# Fitting a nanobody to an orphan protein from Pseudoalteromonas tunicata

A protein surface that mixes greasy side chains with charged ones poses a double problem. A binder has to shield the hydrocarbon from water without burying a charge that has no partner. This site, on an orphan protein from Pseudoalteromonas tunicata, is such a mixture, spread mostly over helices and loops.

The target sequence, which may be one domain of the protein: MSIAMASVMFCFNNLNKLQALTLQREVQSARYLQQNSTTQSPALFSGQIPLYEGQIDDIISFFIKQQLSVEQCQIVISGQKLQSSDGSTEPTVLPVPNIVNHMLKHIDCTLIIER

The starting binder, a 125-residue nanobody: QVQLQESGGGTVQPGGSLKLSCSAAPEFTLSRHPVGWFRQAPGQEREFVAGIFSSSDKTYYADSVKGRFTISRDNAMNAVYLQMNSVKAEDTAVYYCAAPVSRRERSGPSPSWYWGQGTQVTVSS

Co-folded model of the target and the binder:
């Protein structure tokens, strides 16, 4: 059994620039990245928020105020040990962090496991 | 299908008060969802008015209504309310309540948010 260490991010996709700036102002530790090619208009942004208990209310507030869809939201779990280093086909065990379950009770979004 | 229903709209004089209600069928538990009130005046885009969290009683408001409107929840009645005080002419609009639809509550191509049909509020002397 391999024990994975993981970080957890909450992401809002397909934000316009004003929404991305608002997210950074209203949600502690939020950052944003441009999603699409700079030759495409309009520019779309991914808002990225390290997920911990203290941010859940602010994330939900932003979600409501901006009328975002659940499809724009995702939880991303990534970690150094999510891949087997020995090439084995043995499954990796990832205990689901409680913060993920707590967030999903409010916004039932996609869960992505990043390797 | 509509799972949210607004009520309580009507005509009110400037400076008066009105209370709107948002209710849902029992299978849609409002206390487990964030809920927002929105409004749309003729010729304008829909705008946010007030919201309440599912995990707490924390509330937040658009600047234009802060101090005048209060959102609240009654879990026993499966309802969310918008108390409108000190109303102004610019508060005239159709008011909607809305809540996000979880993946477990959707079947087929359903919308991301459920909206009520709206209730008209008219502020006139």
């Amino acid at each position: 059994m391999s024990i994975a260490m993981a970080s957890v991010m909450f992401c809002f996709n397909n934000l316009n620039k004003l929404q991305a700036l608002t997210l950074q102002r209203e949600v502690q530790s939020a950052r944003y990245l441009q999603q699409n090619s700079t030759t495409q208009s309009p520019a779309l942004f991914s808002g990225q928020i390290p997920l911990y208990e203290g941010q859940i209310d602010d994330i939900i507030s932003f979600f409501i105020k901006q009328q975002l869809s659940v499809e724009q939201c995702q939880i991303v779990i990534s970690g150094q040990k999510l891949q087997s280093s020995d090439g084995s086909t043995e499954p990796t065990v990832l205990p689901v962090p409680n913060i993920v379950n707590h967030m999903l009770k409010h916004i039932d979004c996609t869960l992505i496991i990043e390797r | 299908q509509v799972q949210l229903q607004e009520s309580g709209g009507g005509t009110v004089q400037p400076g008066g008060s009105l209370k709107l209600s948002c209710s849902a069928a029992p299978e849609f538990t409002l206390s487990r969802h964030p809920v927002g009130w929105f409004r749309q005046a003729p010729g304008q885009e829909r705008e946010f008015v007030a919201g309440i969290f599912s995990s707490s009683d924390k509330t937040y408001y658009a600047d234009s209504v802060k101090g005048r409107f209060t959102i609240s929840r009654d879990n026993a009645m499966n309802a969310v309310y918008l108390q409108m005080n000190s109303v102004k002419a610019e508060d005239t609009a159709v008011y909607y309540c809305a809540a996000p639809v979880s993946r477990r509550e959707r079947s087929g191509p359903s919308p991301s948010w459920y909206w009520g049909q709206g209730t008209q509020v008219t502020v006139s002397s």

Every structure and outcome here comes from a prediction model, with no binding measured. Numbering runs sequentially along each chain and follows no antibody scheme. All mutations are in the binder, and the target's residues are marked as such. Each design is built on and compared with the reference, the best design so far. Initially that is the starting nanobody, which the model cannot place on the target with confidence.

## The three binding loops

Q: Design 1 makes Arg32→Trp in CDR1, where the arginine has no established contacts. What does a large aromatic ring do here?

A: Predicted affinity is about the same, and the reference stays. Trp32 only grazes target Lys105, probably burying too little surface to matter.

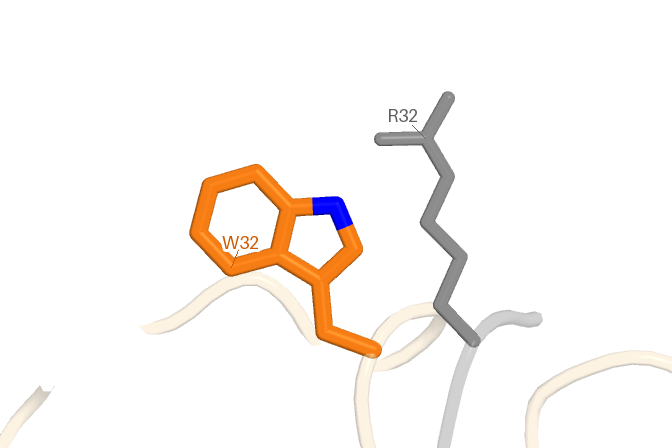
Arg32→Trp, with the old side chain gray and the new one orange; target residues, blue in the close-ups, are too distant to appear here. Throughout, dashed lines are the polar contacts of just the one model drawn; the text follows the consensus of the predictions, so the two can differ.

Q: Design 2 combines Arg32→Ser with Arg103→Tyr and Arg106→Trp in CDR3, none at a known contact. What happens without these three positive charges?

A: Predicted affinity falls, and the binder still has no reliable placement, so contacts offer no explanation.

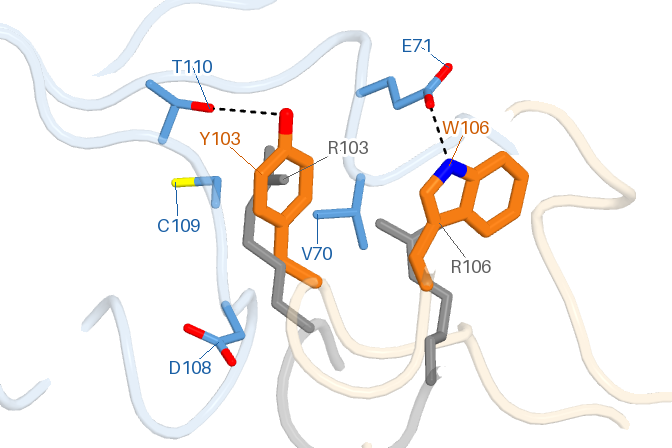
Arg103→Tyr and Arg106→Trp, with target Val70, Glu71, Asp108, Cys109 and Thr110.

Q: Design 3 puts Ile52→Trp and Phe53→Tyr in CDR2 and Trp113→Asn in CDR3, again with no known partners. How does this redistribution of rings fare?

A: It is predicted to weaken binding. The complex remains uncertain, and no single mutation can be blamed.

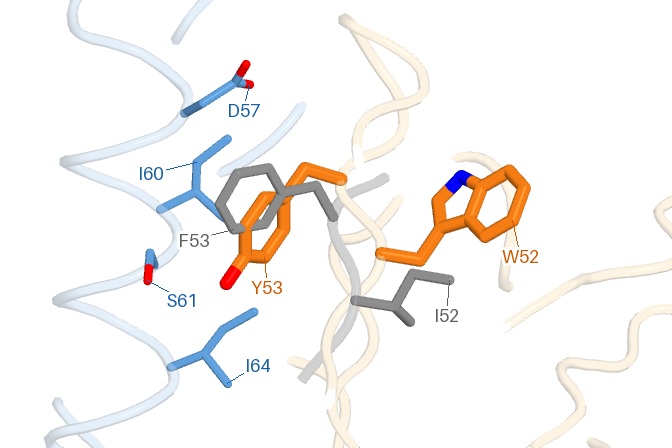
Phe53→Tyr and Ile52→Trp, with target Asp57, Ile60, Ser61 and Ile64.

Q: Design 4 tries Phe53→Leu, Arg104→Lys and Ser112→Tyr, still on the unplaced starting binder. What follows?

A: Predicted affinity hardly moves. Leu53 rests against target Ile60 and Tyr112 against target Ser69, while Lys104 finds no lasting partner. These contacts are not enough to displace the reference.

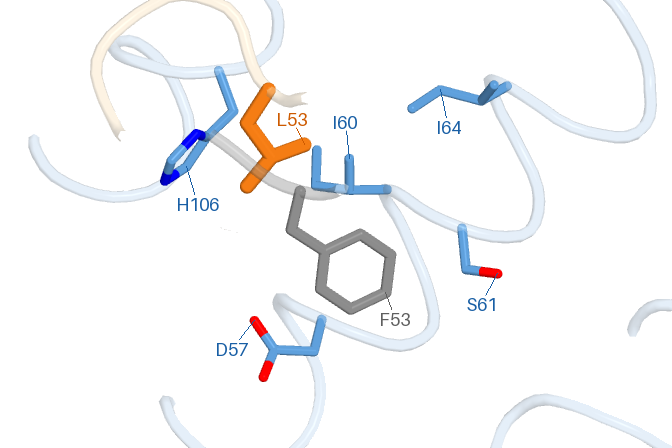
Phe53→Leu, with target Asp57, Ile60, Ser61, Ile64 and His106.

Q: Design 5 pairs Arg32→Leu and Val35→Met in CDR1 with Ser112→Pro in CDR3, all without established contacts. What do three nonpolar replacements do?

A: Predicted affinity rises, and this becomes the reference, with all three mutations carried forward. Pro112 sits against target Ser69, Met35 brushes target Ile64, and Leu32 makes no consistent contact. Proline restricts the backbone and may steady CDR3, but its share of the gain is not isolated.

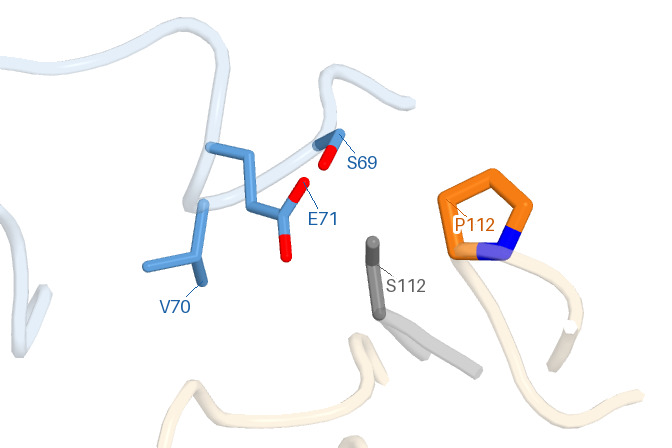
Ser112→Pro, with target Ser69, Val70 and Glu71.

## CDR3 and the base of CDR1

Q: Design 6 makes Pro34→Ala, Gly36→Ser and Arg103→Ser. Pro34 packs against target Ile64, which Gly36 just reaches. Arg103 lies along target Val70, Asp108 and Cys109 and hydrogen-bonds to target Thr110. How do small side chains serve here?

A: Predicted affinity falls sharply, and the model can no longer place the binder. Serine cannot match arginine's reach, a plausible cause, though the CDR1 mutations may contribute.

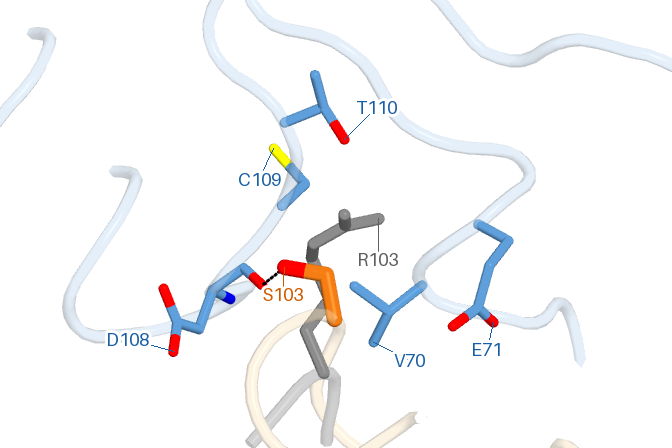
Arg103→Ser, with target Val70, Glu71, Asp108, Cys109 and Thr110.

Q: Design 7 brings Gly36→Arg, Pro100→Trp and Arg103→Tyr. Gly36 and Arg103 start with those same contacts, and Pro100 rests on target Phe63. What about large side chains?

A: Predicted affinity is far lower, with no dependable binding geometry. Tryptophan may crowd a spot that fits proline, and tyrosine lacks arginine's charge beside the acidic target Asp108.

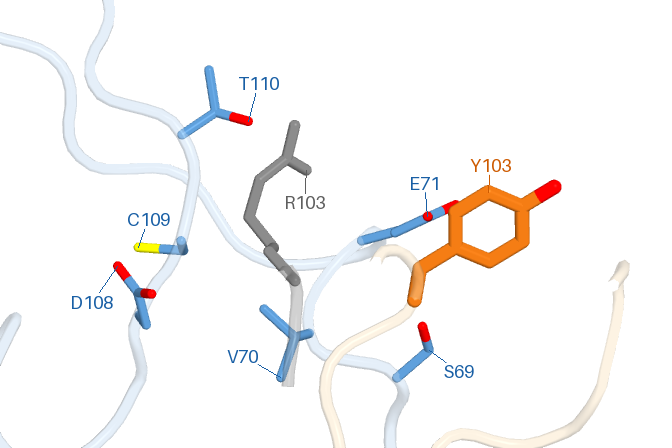
Arg103→Tyr laid onto the earlier design's pose, with target Ser69, Val70, Glu71, Asp108, Cys109 and Thr110.

Q: Design 8 carries Arg104→Lys, Arg106→Tyr and Trp113→Asn. Arg104 forms a salt bridge with target Asp108, and Arg106 with target Glu71. Trp113 packs against target Ile64, Gln67 and Leu68 and hydrogen-bonds to the backbone of the latter two. What is the effect?

A: The set is predicted to weaken binding greatly, and the placement becomes uncertain. Lysine keeps its charge, so the likelier costs are tyrosine's inability to form a salt bridge and the loss of tryptophan's broad ring.

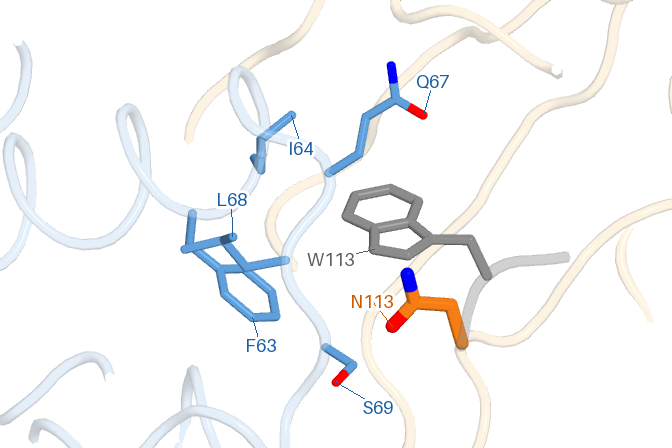
Trp113→Asn, with target Phe63, Ile64, Gln67, Leu68 and Ser69.

## Along the target's helical face

Q: Design 9 alters CDR2 with Ser55→Leu, Lys58→Pro and Tyr60→Asn. Ser55 skims target His106, Lys58 forms a salt bridge with target Asp57, and Tyr60 leans on target Asp57 and Ser61. How does the loop respond?

A: Predicted affinity is essentially unchanged, so the reference stands. Leu55 packs against target Lys105, Pro58 stays against target Asp57, and Asn60 hydrogen-bonds to target Ser61. Binder Phe53 also reaches target Ile64, and the backbone of binder Ser54 bonds to target His106. These gains may offset the lost salt bridge.

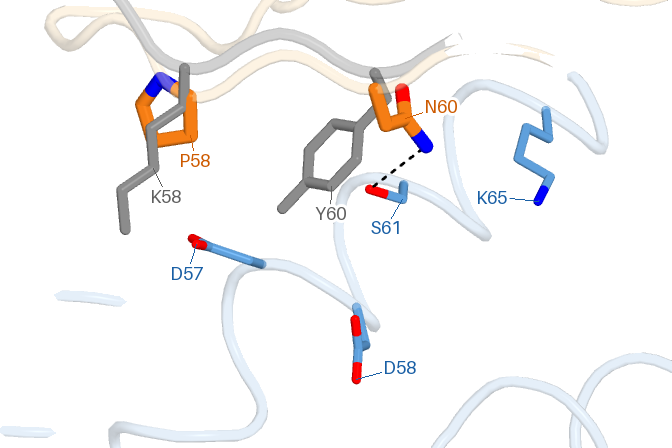
Tyr60→Asn and Lys58→Pro, with target Asp57, Asp58, Ser61 and Lys65.

Q: Design 10 introduces Ile52→Tyr, Val101→Phe and Pro112→Phe. Ile52 lightly touches target Ile64, Val101 lightly touches target Val70, and Pro112 sits on target Ser69. What do aromatic rings make of these positions?

A: Predicted affinity drops steeply, and no trustworthy complex emerges. A light contact need not mean spare room, so crowding is possible. Tyrosine at 112 was tolerated in design 4, on a different background, which cautions against blaming that ring alone.

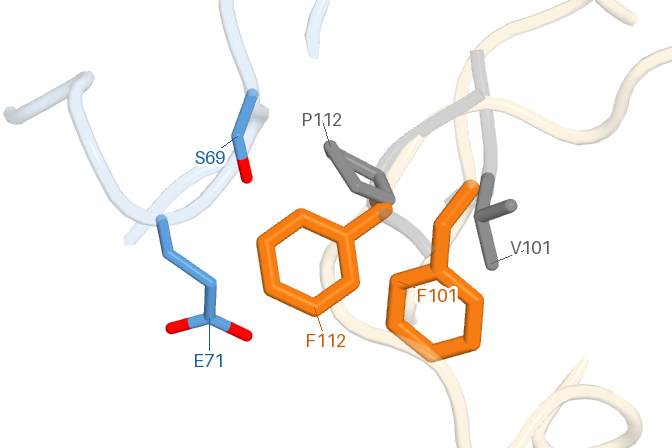
Val101→Phe and Pro112→Phe, with target Ser69 and Glu71.

Q: Design 11 makes Pro100→Val, Arg106→Asn and Trp113→Leu. The old residues meet target Phe63, target Glu71 and the target's Ile64, Gln67 and Leu68, respectively. Can these replacements stand in?

A: Predicted affinity is lower, and the binder's position is again unresolved. Leucine's side chain cannot hydrogen-bond and asparagine is uncharged, so lost polar contacts are a reasonable guess.

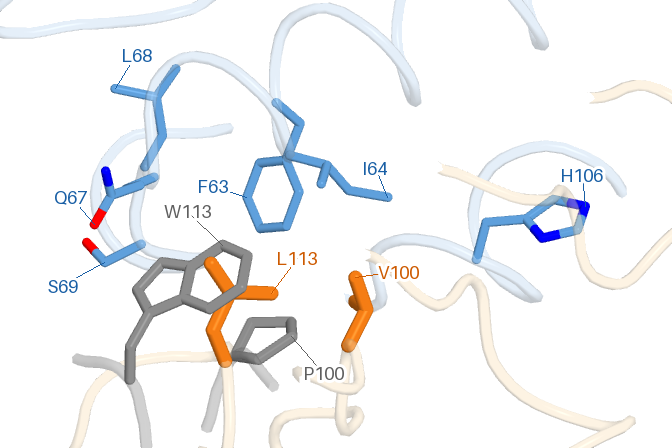
Trp113→Leu and Pro100→Val, with target Phe63, Ile64, Gln67, Leu68, Ser69 and His106.

Q: Design 12 tests Gly36→Ile, Ser54→Lys and Tyr60→Arg. Gly36 is at the edge of target Ile64, Ser54 grazes target Lys105 and His106, and Tyr60 contacts target Asp57 and Ser61. What comes of added bulk and charge?

A: Predicted affinity holds about level, leaving the reference in place. Arg60 forms a salt bridge and a backbone hydrogen bond with target Asp57, while Lys54 makes only glancing contacts. Ile36 and Phe53 now pack against target Ile64. However, binder Pro34, Phe48 and Phe53 lose hold of target Ile64, Lys65 and Asp57, respectively, so gains and losses seem to cancel.

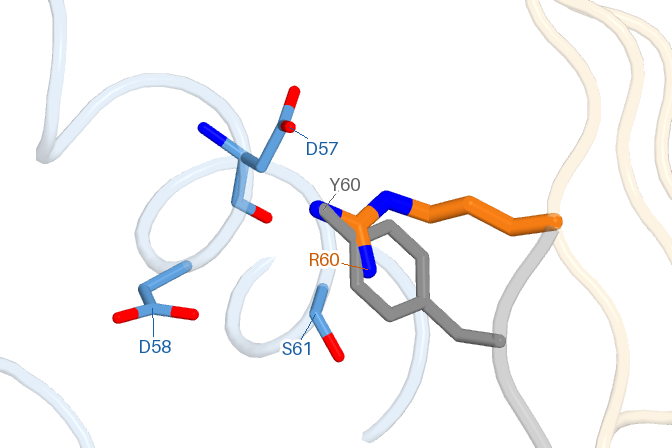
Tyr60→Arg, with target Asp57, Asp58 and Ser61.

Q: Design 13 combines Gly36→Met, Tyr60→Thr and Arg106→Tyr, at residues facing the target's Ile64, its Asp57 and Ser61, and its Glu71, respectively. Where does this land?

A: Predicted affinity is much lower, and the model loses confidence in the complex. Positions 36 and 60 have both accepted other replacements, so suspicion falls on the missing Arg106 salt bridge, without proof.

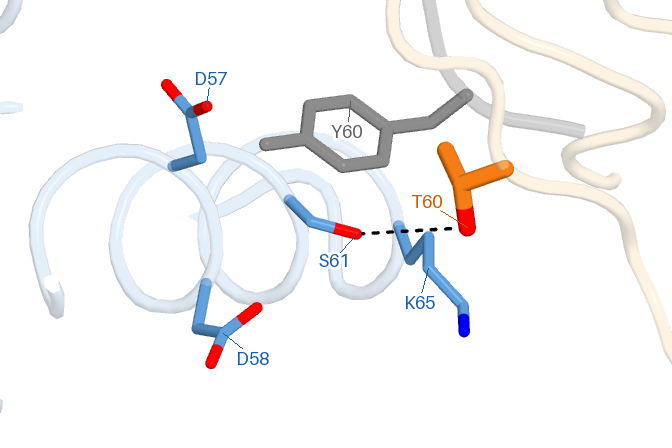
Tyr60→Thr, with target Asp57, Asp58, Ser61 and Lys65.

Q: Design 14 makes only Phe53→Arg. The CDR2 phenylalanine packs against target Asp57 and Ile60. What happens when a ring gives way to a charge?

A: Predicted affinity rises sharply, and Arg53 is carried forward in the new reference. It forms a salt bridge with target Asp57 and packs against target Ile60 and His106. Binder Lys58 gives up its own bridge to that aspartate, while binder Tyr60 gains a hydrogen bond to it and reaches target Ile60 and Ile64.

Arginine probably suits this mixed surface because its hydrocarbon stem covers the isoleucine while its tip pairs with the acid. The phenylalanine, tyrosine and leucine seen here earlier cannot supply that charge.

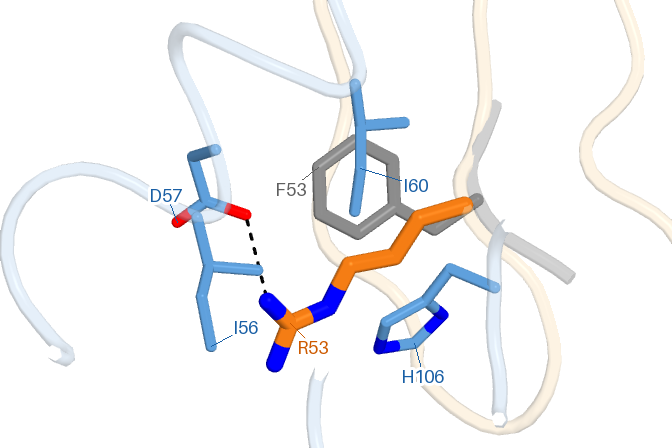
Phe53→Arg, with target Ile56, Asp57, Ile60 and His106.

## Around the target's Ile60 and His106

Q: Design 15 makes His33→Arg, Pro34→Ile and Lys58→Ser. His33 has no stable partner, Pro34 packs against target Ile64, and Lys58 still lies against target Asp57. How does this trio do?

A: It is predicted to strengthen binding, and all three mutations enter the reference. Ile34 nestles among target Ile60, Phe63, Ile64 and His106, while Arg33 stays unengaged and Ser58 only brushes target Asp57. Binder Arg103 takes over the salt bridge to target Asp108 from Arg104, and swaps its hydrogen bond to target Thr110 for one to that aspartate's backbone. Fuller hydrophobic packing by Ile34 is the likeliest benefit, though it is not tested alone.

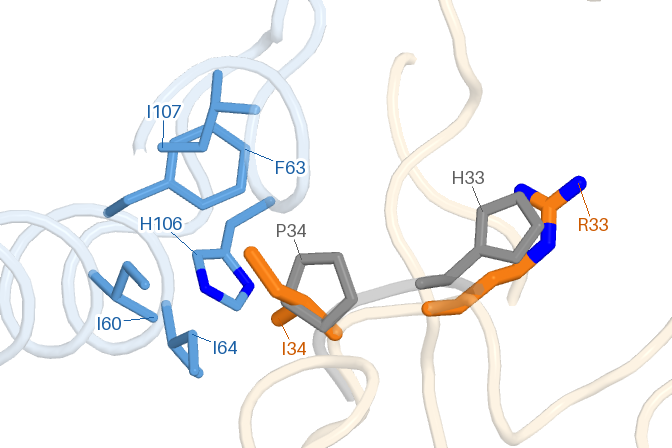
Pro34→Ile and His33→Arg, with target Ile60, Phe63, Ile64, His106 and Ile107.

Q: Design 16 tries Ile34→Val in that cluster, Pro100→Ile against target Phe63, and Arg106→Met, where the arginine pairs with target Glu71. What does an all-hydrophobic set achieve?

A: Predicted affinity plunges, and the binder has no convincing placement. Valine may underfill the cluster, isoleucine lacks proline's backbone constraint, and methionine has no charge. Any of these could be responsible.

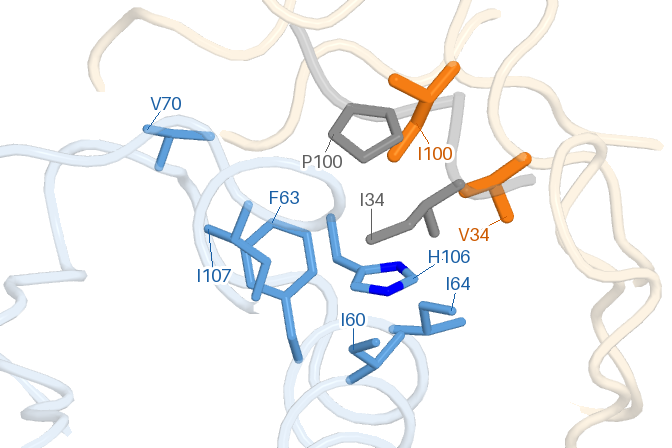
Ile34→Val and Pro100→Ile, with target Ile60, Phe63, Ile64, Val70, His106 and Ile107.

Q: Design 17 makes Tyr60→Leu, Pro100→Tyr and Val101→Ile. Tyr60 hydrogen-bonds to target Asp57 and also covers target Ile60, Ser61 and Ile64. Pro100 meets target Phe63, and Val101 grazes target Val70. What is the result?

A: Predicted affinity is far lower, with the complex left undefined. Leucine lacks the polar group of the asparagine and arginine tolerated earlier at 60, although polar threonine also appeared in a losing design. Replacing Pro100 is at least as suspect.

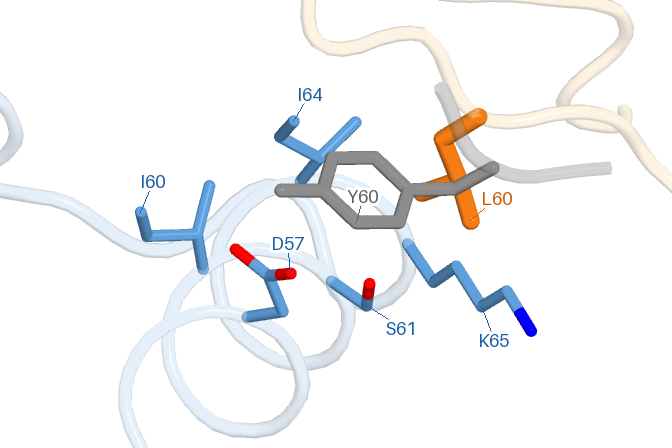
Tyr60→Leu, with target Asp57, Ile60, Ser61, Ile64 and Lys65.

Q: Design 18 makes the single mutation Ser54→Ile. The serine now hydrogen-bonds to the backbone of target Lys105 and, through both backbone and side chain, to target His106. How does a branched hydrocarbon compare?

A: Predicted affinity falls. Ile54 keeps no steady contact with the target, probably because it lacks the hydroxyl and fits this polar spot poorly. Lysine was tolerated here in design 12, but on a reference where the serine did not yet make these bonds.

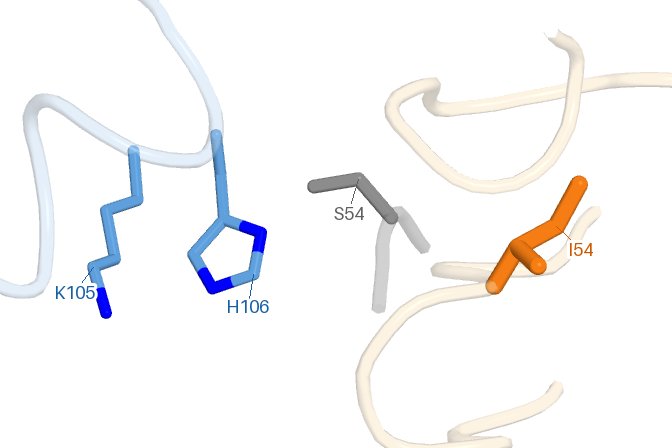
Ser54→Ile, with target Lys105 and His106.

## What this target wants

The best overall is design 15, which carries Arg32→Leu, His33→Arg, Pro34→Ile, Val35→Met, Phe53→Arg, Lys58→Ser and Ser112→Pro. Its predicted affinity is far higher than the starting nanobody's, and its interface is modelled with confidence.

Its sequence: QVQLQESGGGTVQPGGSLKLSCSAAPEFTLSLRIMGWFRQAPGQEREFVAGIRSSSDSTYYADSVKGRFTISRDNAMNAVYLQMNSVKAEDTAVYYCAAPVSRRERSGPSPPWYWGQGTQVTVSS

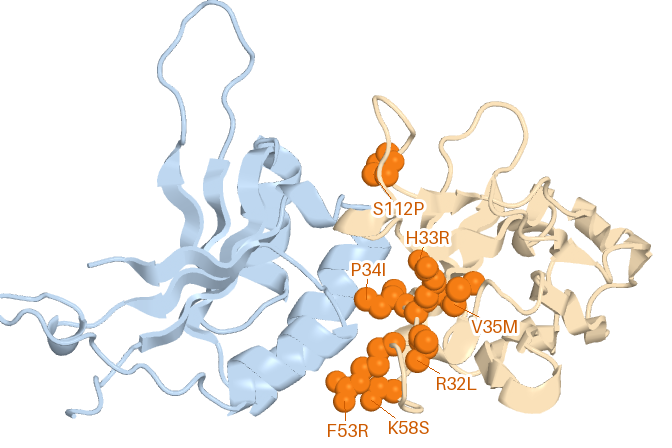
The whole final complex, with the target pale blue, the binder pale orange and side chains that differ from the start as orange spheres.

The predictions favor hydrophobic cover over the target's Ile60, Phe63 and Ile64. Binder Ile34, Tyr60, Pro100 and Trp113 supply it, along with framework Phe38 and Phe48. Along the neighboring target loop, binder Trp113 bonds to the backbone, Trp115 packs against target Gln67, and Pro112 rests on target Ser69.

Around that center, they favor arginines facing acids: binder Arg53 to target Asp57, Arg103 to target Asp108, and Arg106 to target Glu71. Binder Tyr60 adds a hydrogen bond to target Asp57, and a small polar serine at 54 suits target Lys105 and His106. The evidence is cleanest at 53 and 54, where single mutations isolate the effect.

The predictions argue against isoleucine at binder position 54, uncharged residues at 103 or 106, and replacing Pro100 or Trp113. Every design with one of these changes has lower predicted affinity, although those four CDR3 positions were only ever mutated alongside others.